# Side-Chain Determinants at a Minibinder–Acetyltransferase Interface

## The target surface and the starting binder

The target is an acetyltransferase from the Terrabacteria group; the sequence shown may be a single domain of it. Enzymes of this class transfer an acetyl group from acetyl-CoA to a substrate.

Target: MAAVEAECFPAAEAASESDLRARFEVFSEHFWVLEADGQLVAFINGLATDSPVIFDDLYENPQAHTRHGAYQTVFGINTRPAYRGRGYASILIEHLIKQARSQQRSGVILTCKKELIPFYQKLGFELDGVSESTHGGAVWHDMTLHL

Starting binder: SEDDFLEKFVRELAIIFRQNIMDPDDDDFDEKFEFIKNLLDIIKESGGDKKKLKRRMEEMMKQLEEKAKKGDPVAAANLNFLRMLFSLFFGSSQ

In silico complex, binder last:
Amino acid sequence: MAAVEAECFPAAEAASESDLRARFEVFSEHFWVLEADGQLVAFINGLATDSPVIFDDLYENPQAHTRHGAYQTVFGINTRPAYRGRGYASILIEHLIKQARSQQRSGVILTCKKELIPFYQKLGFELDGVSESTHGGAVWHDMTLHL
Amino acid sequence: SEDDFLEKFVRELAIIFRQNIMDPDDDDFDEKFEFIKNLLDIIKESGGDKKKLKRRMEEMMKQLEEKAKKGDPVAAANLNFLRMLFSLFFGSSQ
């Protein structure tokens, strides 16, 4: 019982040994892709913007992306159902954060449901407040990671 | 350059899919996920070669047309998106 704590990995390293063979690919700053077991298992979609908040025009405006924008957005983290619960979402967003930092962006911005606020806070995101978006009849919360 | 073309292409792809936010609880999640995967694979395999990308997209559209004829509504929606993207970069797609 007591020895189990000495063998536990950090949350970011909770994935199976097969996850050590995972590969990242980034498609022109719009898709962050994680491959495992020879297949795409998760991806993030986003864009770069000079806006410090996500608002409705970002979803519809074809001119919204600015390559050197101060903020990296995260519109969603999508994981294959068979690969959920393995820490892939954490690995993928941590890689996106690392890239945004290396690109000297000012921050990463997203919206999420209330249940996910603690998850993003562990990654250093700060809660900005209730979003104006009511998509799906849910209450969304704006969050920012300052870089 | 080929990098500039690829950047613009991926940007337009991302804009189109930004309006079709995937819900992990939807019955069609796996089919939508597979569509994005296949298109990203084609982009990667093409390596910026516009003629190869065009040919691979035409092949993908043909496969989606066959599924849509069988009444697959997700394939029909994906086909519509792919045709719009194709038209932006290669002209008429019909």
């Amino acid at each position: 019982m007591a020895a189990v704590e000495a063998e536990c990995f950090p949350a970011a390293e909770a994935a199976s040994e097969s996850d050590l063979r995972a590969r990242f690919e980034v498609f022109s700053e719009h898709f962050w892709v994680l491959e495992a077991d020879g297949q795409l298992v998760a991806f993030i979609n986003g864009l770069a913007t000079d806006s410090p908040v996500i608002f409705d025009d970002l979803y519809e405006n074809p001119q919204a992306h600015t390559r050197h924008g101060a903020y990296q957005t995260v519109f969603g983290i999508n994981t294959r159902p068979a690969y959920r619960g393995r820490g892939y979402a954490s690995i993928l967003i941590e890689h996106l954060i690392k890239q945004a930092r290396s690109q000297q962006r000012s921050g990463v911005i997203l919206t999420c449901k209330k249940e996910l606020i603690p998850f993003y806070q562990k990654l250093g995101f700060e809660l900005d407040g209730v979003s104006e978006s009511t998509h799906g009849g849910a209450v969304w919360h704006d969050m920012t990671l300052h870089l | 350059s080929e990098d500039d073309f690829l950047e613009k292409f991926v940007r337009e792809l991302a804009i189109i899919f930004r309006q079709n936010i995937m819900d992990p609880d939807d019955d069609d999640f796996d089919e939508k996920f597979e569509f994005i995967k296949n298109l990203l694979d084609i982009i990667k395999e093409s390596g910026g070669d516009k003629k190869k990308l065009k040919r691979r997209m035409e092949e993908m559209m043909k496969q989606l047309e066959e599924k849509a004829k069988k009444g697959d509504p997700v394939a029909a929606a994906n086909l519509n998106f792919l045709r719009m993207l194709f038209s932006l970069f290669f002209g008429s797609s019909q």

Structures and outcomes alike are computed, not measured, so every effect on binding described here is a prediction read from models.

The site on the target is a largely nonpolar surface with a charged rim. Strand residues F27, F31, V33, L40, V41, A42 and F43 form much of its middle. To one side lie Y59, P62 and F75; at the edges sit E25, H30 and R80. The binder, a minibinder of 94 residues, covers this surface mainly with two helices. Helix 1 carries E7, V10, R11, I15, F17 and R18; helix 2 carries F29, D30, F33, E34, L40 and K44. Each design below is compared with the reference, the best design up to that point, which at first is the starting binder.

## Helix 1 and the centre of helix 2

The mutation R11S shortens a charged side chain on helix 1. Introduced into the reference, it is predicted to produce no net change in binding to the target, and the reference stands. Binder R11 lies against target H30, whereas S11 hardly reaches it. The arginine's contact with H30 therefore seems to contribute little here.

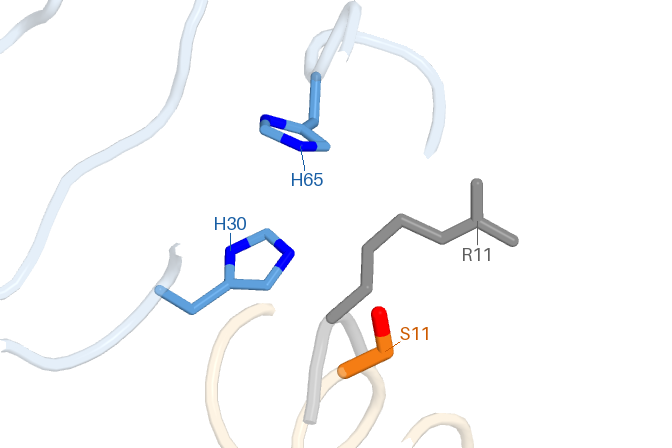
Close-up of R11S on the binder, with target residues H30 and H65; the old side chain is gray, the new one orange and the target's residues blue. Throughout, dashed lines are the polar contacts of just the one model drawn; the text counts only contacts that most of the models share.

The next design combines L6F on helix 1 with F33Y on helix 2. With L6F and F33Y, the predicted affinity of the binder for the target falls sharply, and the reference is kept. Binder L6 makes only marginal contact with target S28, but F33 is central, covering L40, V41, A42, F43, N78 and R80. The model does not place the two new side chains reliably, so their contacts cannot be described. Tyrosine's added hydroxyl may suit this mostly nonpolar patch poorly, though the paired design cannot separate the two mutations.

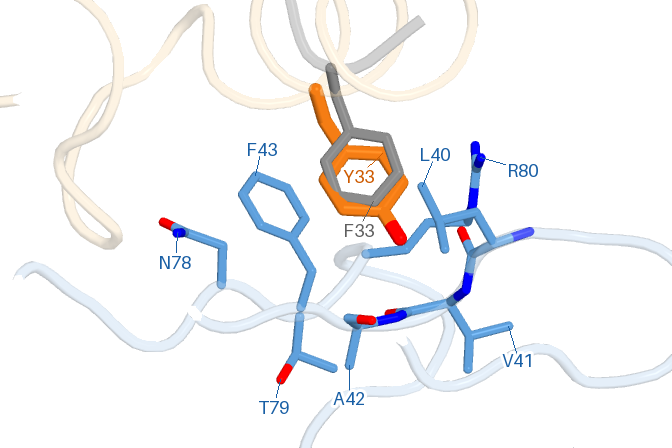
Close-up of F33Y on the binder, with target residues L40, V41, A42, F43, N78, T79 and R80.

D3A removes a negative charge near the start of helix 1. Introduced into the reference, D3A is predicted to leave binding to the target unchanged, and the reference remains as it was. Neither D3 nor A3 holds a lasting contact with the target, which fits the neutral result. Binder F33 loses its contacts with target V41 and A42 in this model, yet the prediction does not shift.

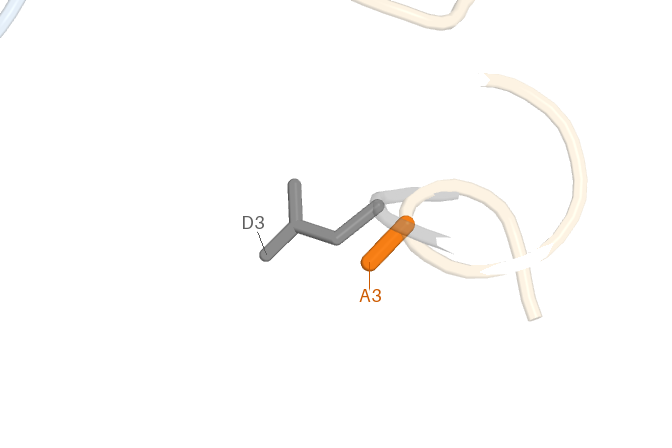
Close-up of D3A, with the old binder laid onto the new pose; no target residue is close enough to be drawn.

## Polar and nonpolar positions along the two helices

E7I replaces an acidic side chain on helix 1 with a branched, nonpolar one. With E7I, the predicted affinity of the binder for the target falls, and the mutation is not carried forward. Binder E7 rests against target S28; the position of I7 is too uncertain to interpret. A plausible reason for the loss is that isoleucine gives up the charge and polarity that suit this polar neighbourhood.

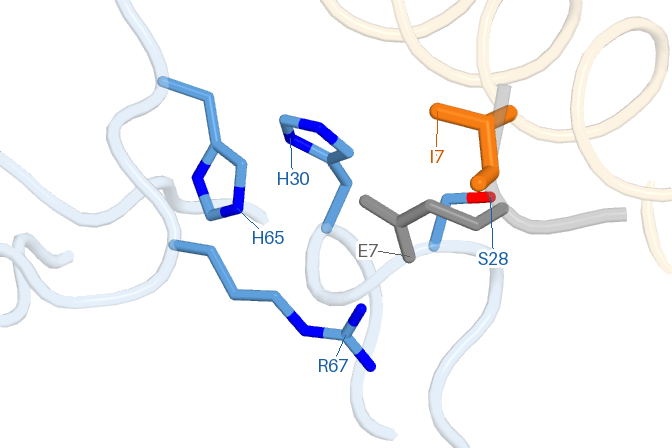
Close-up of E7I on the binder, with target residues S28, H30, H65 and R67.

E34P changes an acidic residue within helix 2. Introduced into the reference, it is predicted to produce a large loss in binding to the target, so E34 is retained. Binder E34 forms a salt bridge with target R80. The model gives no dependable placement for P34, but proline carries no charge with which to replace that interaction. Proline also fits poorly inside a helix, so the loss need not come from the missing charge alone.

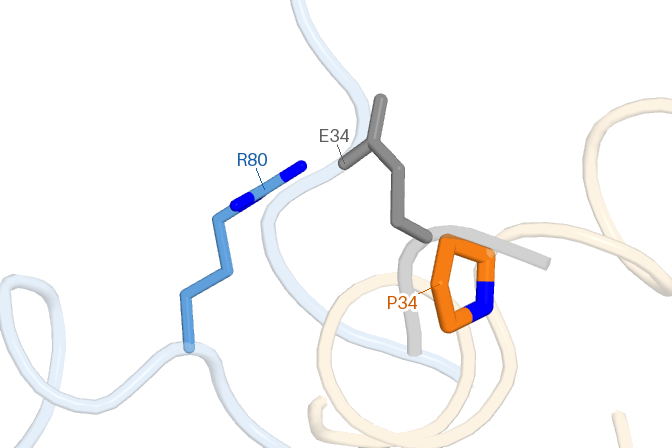
Close-up of E34P, with the variant laid onto the earlier design's pose and target residue R80 drawn.

V10K puts a long, positively charged side chain on helix 1 in place of a compact nonpolar one. With V10K, the predicted affinity of the binder for the target falls, and the reference keeps V10. Binder V10 fits against target F27, S28 and F31. Where K10 settles is unclear, but a charge is likely to be less at ease than valine beside the two phenylalanines.

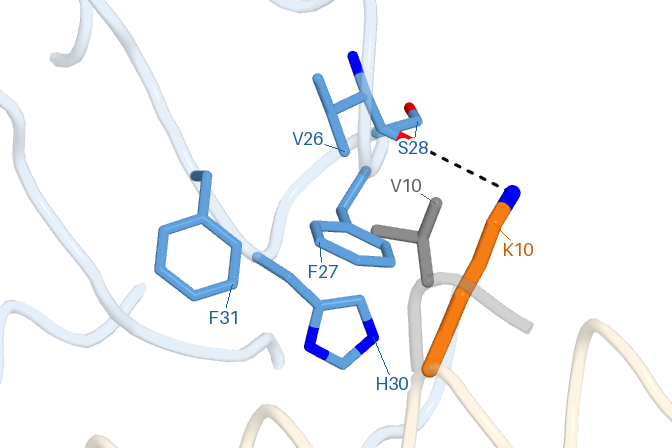
Close-up of V10K on the binder, with target residues V26, F27, S28, H30 and F31.

E34D keeps the negative charge on helix 2 but shortens the side chain that carries it. Introduced into the reference, E34D is predicted to produce a large gain in binding to the target, and it is carried forward into a new reference. D34 retains the salt bridge with target R80, and binder D30 now forms one with the same arginine. Binder R18 loses its contact with target L47. The likely benefit is that two acidic side chains now share one positive partner.

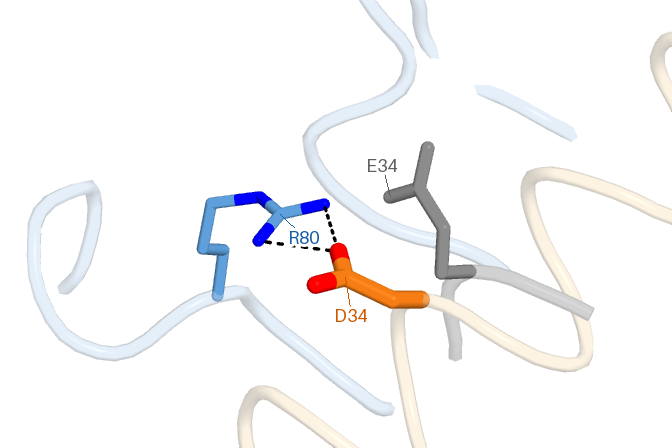
Close-up of E34D on the binder, with target residue R80.

## The pocket around N45, Y59 and P62

The following design makes two neighbouring changes on helix 1, F17L and R18A. With F17L and R18A, the predicted affinity of the binder for the target rises, and both mutations join E34D in the reference. Binder F17 touches target F43, N45 and N78; L17 keeps F43 and N45 and exchanges N78 for F31. R18 packs against N45, Y59 and F75, and its side chain hydrogen-bonds to N45 and to the backbone of L58. A18 gives up those hydrogen bonds but stays against Y59 and F75. Elsewhere, binder I15 reaches target L47, and the side chain of Q19 hydrogen-bonds to the backbone of Y59. Smaller nonpolar side chains may suit this region better, but the gain belongs to the pair and cannot be assigned to either mutation.

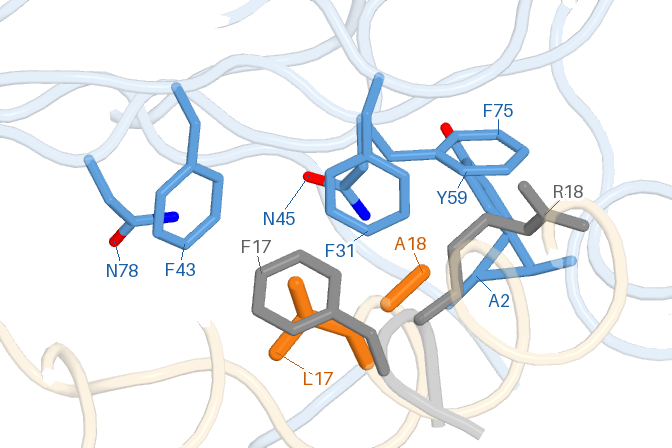
Close-up of F17L and R18A on the binder, with target residues A2, F31, F43, N45, Y59, F75 and N78.

I15L moves the branch point of a nonpolar side chain on helix 1. Introduced into the reference, it is predicted to produce no net change in binding to the target, and I15 stays. I15 packs against target L47, E60 and P62; L15 keeps P62 and meets Y59 instead of the other two. Around it, binder R11 exchanges a hydrogen bond to the backbone of P62 for one to H30, binder E7 lets go of H30, and Q19 gains contact with E60. The similar size and polarity of the two side chains may explain why these shifts balance.

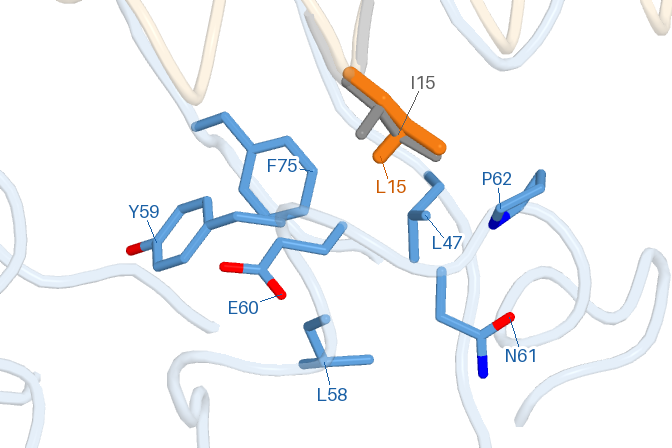
Close-up of I15L on the binder, with target residues L47, L58, Y59, E60, N61, P62 and F75.

A further design joins I15L with A18V, which enlarges the small residue at position 18. With I15L and A18V, the predicted affinity of the binder for the target falls steeply, and neither mutation is kept. L15 again lies against target Y59 and P62, while V18 touches Y59 and F75 just as A18 does. Binder Q19 loses its hydrogen bond to the backbone of Y59, E7 loses its packing on H30, and F29 gains contact with T79. Because I15L alone is neutral, the drop points to A18V or to its combination with I15L. Extra bulk at position 18 is a possible cause, although V18's own contacts do not reveal one.

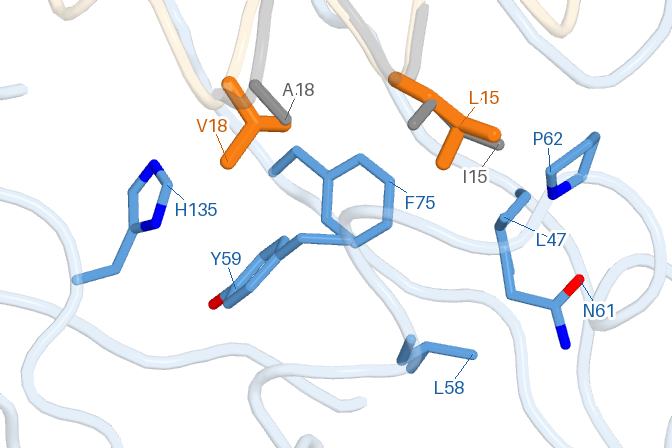
Close-up of I15L and A18V on the binder, with target residues L47, L58, Y59, N61, P62, F75 and H135.

## The R80–P81 edge and the E25–F27 strand

F29Y and D30N alter adjacent residues on helix 2. Introduced together into the reference, they are predicted to produce a large loss in binding to the target, and the reference is unchanged. Y29 retains the contacts of F29 with target N78 and P81 and adds a hydrogen bond to N78. N30, by contrast, loses the salt bridge of D30 with R80 and scarcely meets R80 or P81. Binder K37 gains a salt bridge with target E35, but E7 and V10 both lose S28, and L17 loses F43. The missing charge at position 30 may contribute, though this design does not separate the two mutations.

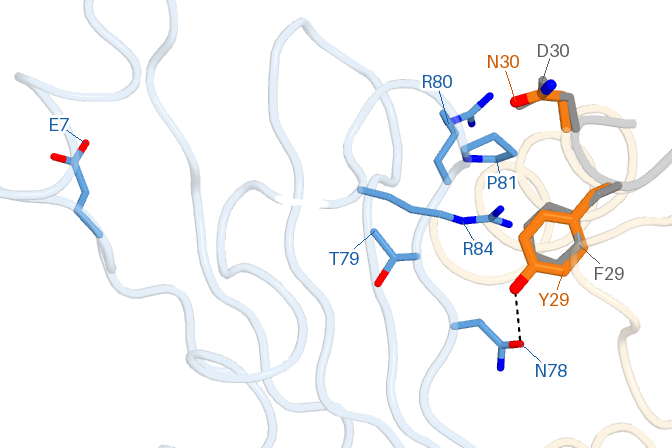
Close-up of F29Y and D30N on the binder, with target residues E7, N78, T79, R80, P81 and R84.

K44F replaces a positive side chain with an aromatic one, farther along helix 2. With K44F, the predicted affinity of the binder for the target falls, and K44 is retained. K44 packs against target E25 and F27 and forms a salt bridge with E25. F44 makes neither contact and lies against target R23 instead. Losing the charge pair with E25 is a likely reason for the decline. Binder E7 also loses S28 and H30, and V10 loses S28.

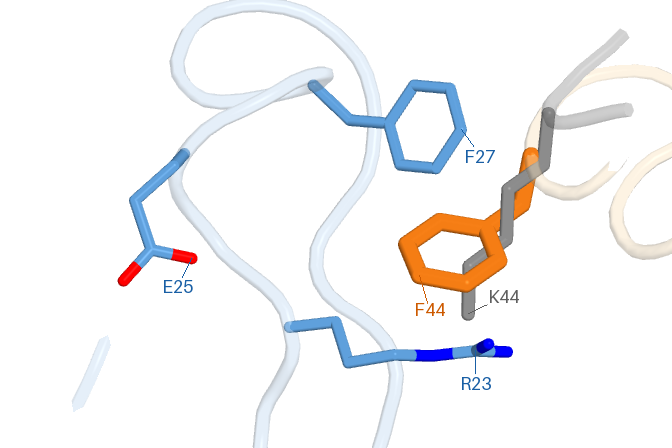
Close-up of K44F on the binder, with target residues R23, E25 and F27.

L40F enlarges a nonpolar side chain on helix 2. Introduced into the reference, L40F is predicted to produce a loss in binding to the target, and L40 stays. F40 keeps the packing of L40 on target F27 and F31 and adds target L40 and F43. Binder E7, however, loses S28 and H30 and comes near the like-charged target E29, while I15 loses L47. The larger ring may disturb the fit elsewhere, so more contact at one position does not guarantee a better prediction.

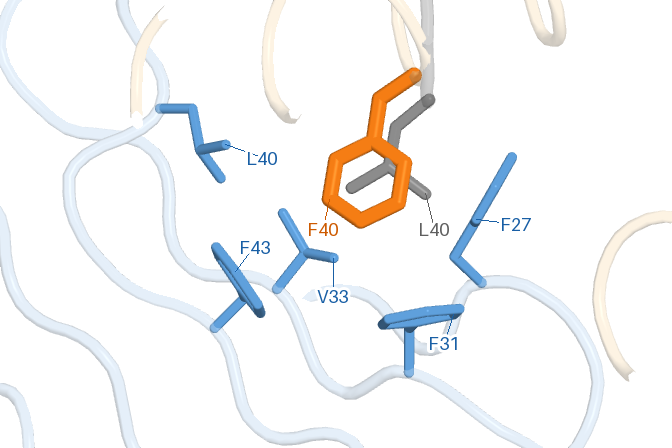
Close-up of L40F on the binder, with target residues F27, F31, V33, L40 and F43.

F29Y and K44F are then combined on helix 2. With F29Y and K44F, the predicted affinity of the binder for the target falls sharply, and the reference holds. Y29 hydrogen-bonds to target N78 and packs on N78, P81 and R84. F44 touches R23, F27 and V33 but lacks the salt bridge of K44 with E25. Binder E7 exchanges its contacts with H30 for a salt bridge with R67. The lost charge pair again offers a partial explanation, since K44F alone is also unfavourable, but the share due to F29Y is not isolated here.

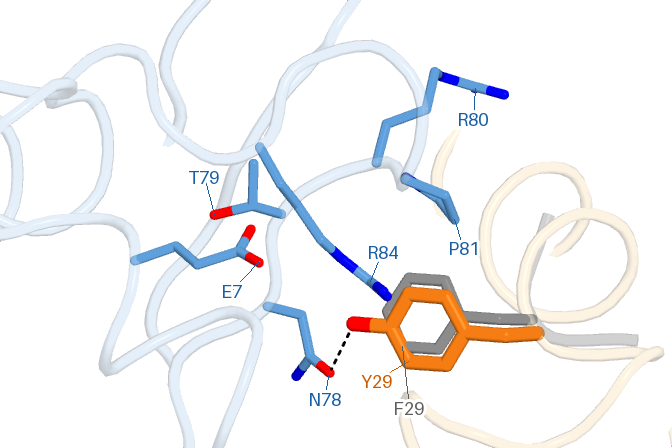
Close-up of F29Y in the design that also carries K44F, with target residues E7, N78, T79, R80, P81 and R84.

F29Y is also introduced by itself. Introduced alone into the reference, it is predicted to produce a large loss in binding to the target, and F29 is kept. Y29 gains a hydrogen bond to target N78 and still packs on P81, but no longer packs on N78. Binder E7 now hydrogen-bonds to S28 while losing its packing there and on H30, and L17 loses N45. The added polar hydroxyl may cost more than its hydrogen bond returns; the contacts alone do not account for the size of the drop.

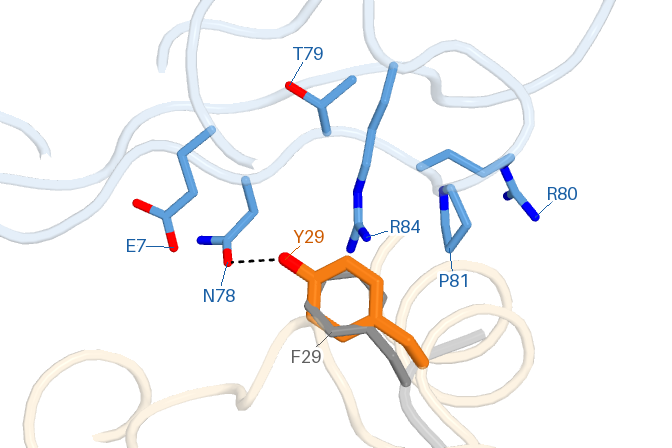
Close-up of F29Y alone on the binder, with target residues E7, N78, T79, R80, P81 and R84.

I15L and L40F bring together one nonpolar exchange on each helix. With I15L and L40F, the predicted affinity of the binder for the target falls, and the reference is retained. L15 packs on target Y59 and P62, and F40 on F27, F31, V33, L40 and F43. Binder E7 gives up H30 for a salt bridge with R67, and R11 hydrogen-bonds to H30 rather than to the backbone of P62. I15L alone is neutral and L40F alone is unfavourable, so the larger ring at position 40 is the likelier source of the loss.

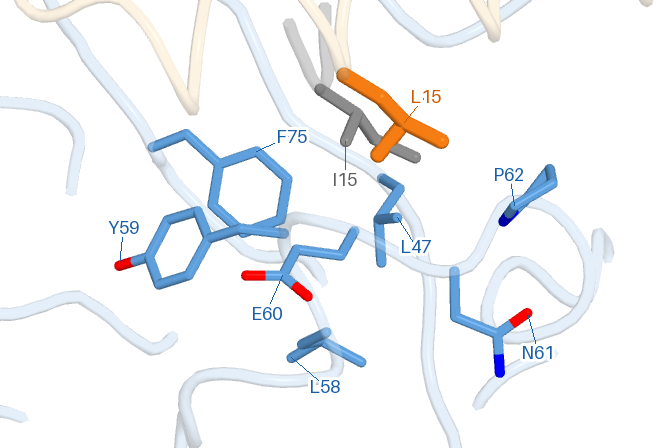
Close-up of I15L in the design that also carries L40F, with target residues L47, L58, Y59, E60, N61, P62 and F75.

## The best design

The best design overall carries E34D, F17L and R18A, and its predicted binding is far better than that of the starting binder.

Best binder: SEDDFLEKFVRELAIILAQNIMDPDDDDFDEKFDFIKNLLDIIKESGGDKKKLKRRMEEMMKQLEEKAKKGDPVAAANLNFLRMLFSLFFGSSQ

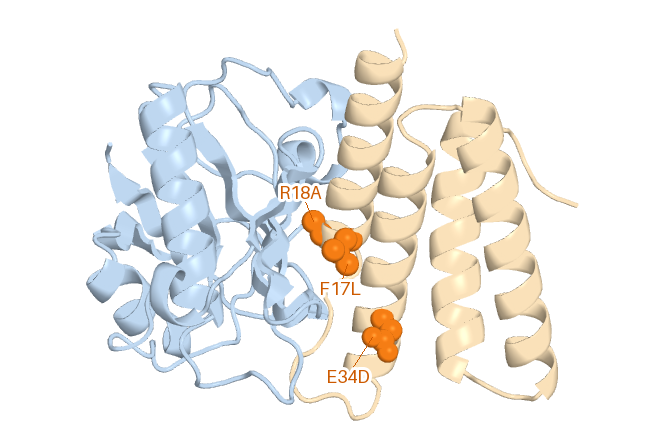
The whole complex of the best design, with the target pale blue, the binder pale orange and the side chains that differ from the start shown as orange spheres.

## What this target wants from a binder

The predictions favor acidic side chains opposite target R80. Aspartate at position 34 is preferred to glutamate, and proline there is strongly disfavored. D30 shares the same arginine and is worth keeping, although its own weight is untested because D30N appears only beside F29Y. Position 44 favors a positive charge facing target E25, and phenylalanine is a poor substitute.

The nonpolar surface favors close, modest packing. V10 suits F27 and F31 better than lysine does, and L40 is preferred to phenylalanine. F29 should remain phenylalanine: tyrosine is strongly disfavored even when it gains a hydrogen bond. F33 covers the centre of the site and is best left alone, with the caution that F33Y is tested only together with L6F.

Near Y59 and F75, the predictions favor leucine at 17 and alanine at 18 as a pair; valine at 18 is best avoided, though it is seen only with I15L. Position 15 accepts isoleucine or leucine. E7 is preferred to isoleucine beside S28 and H30, while positions 3 and 11 tolerate the changes tried in the starting binder. Overall, the predictions favor matched charges at the rim and compact nonpolar side chains within it, and they warn against added bulk or polarity where the fit is already close.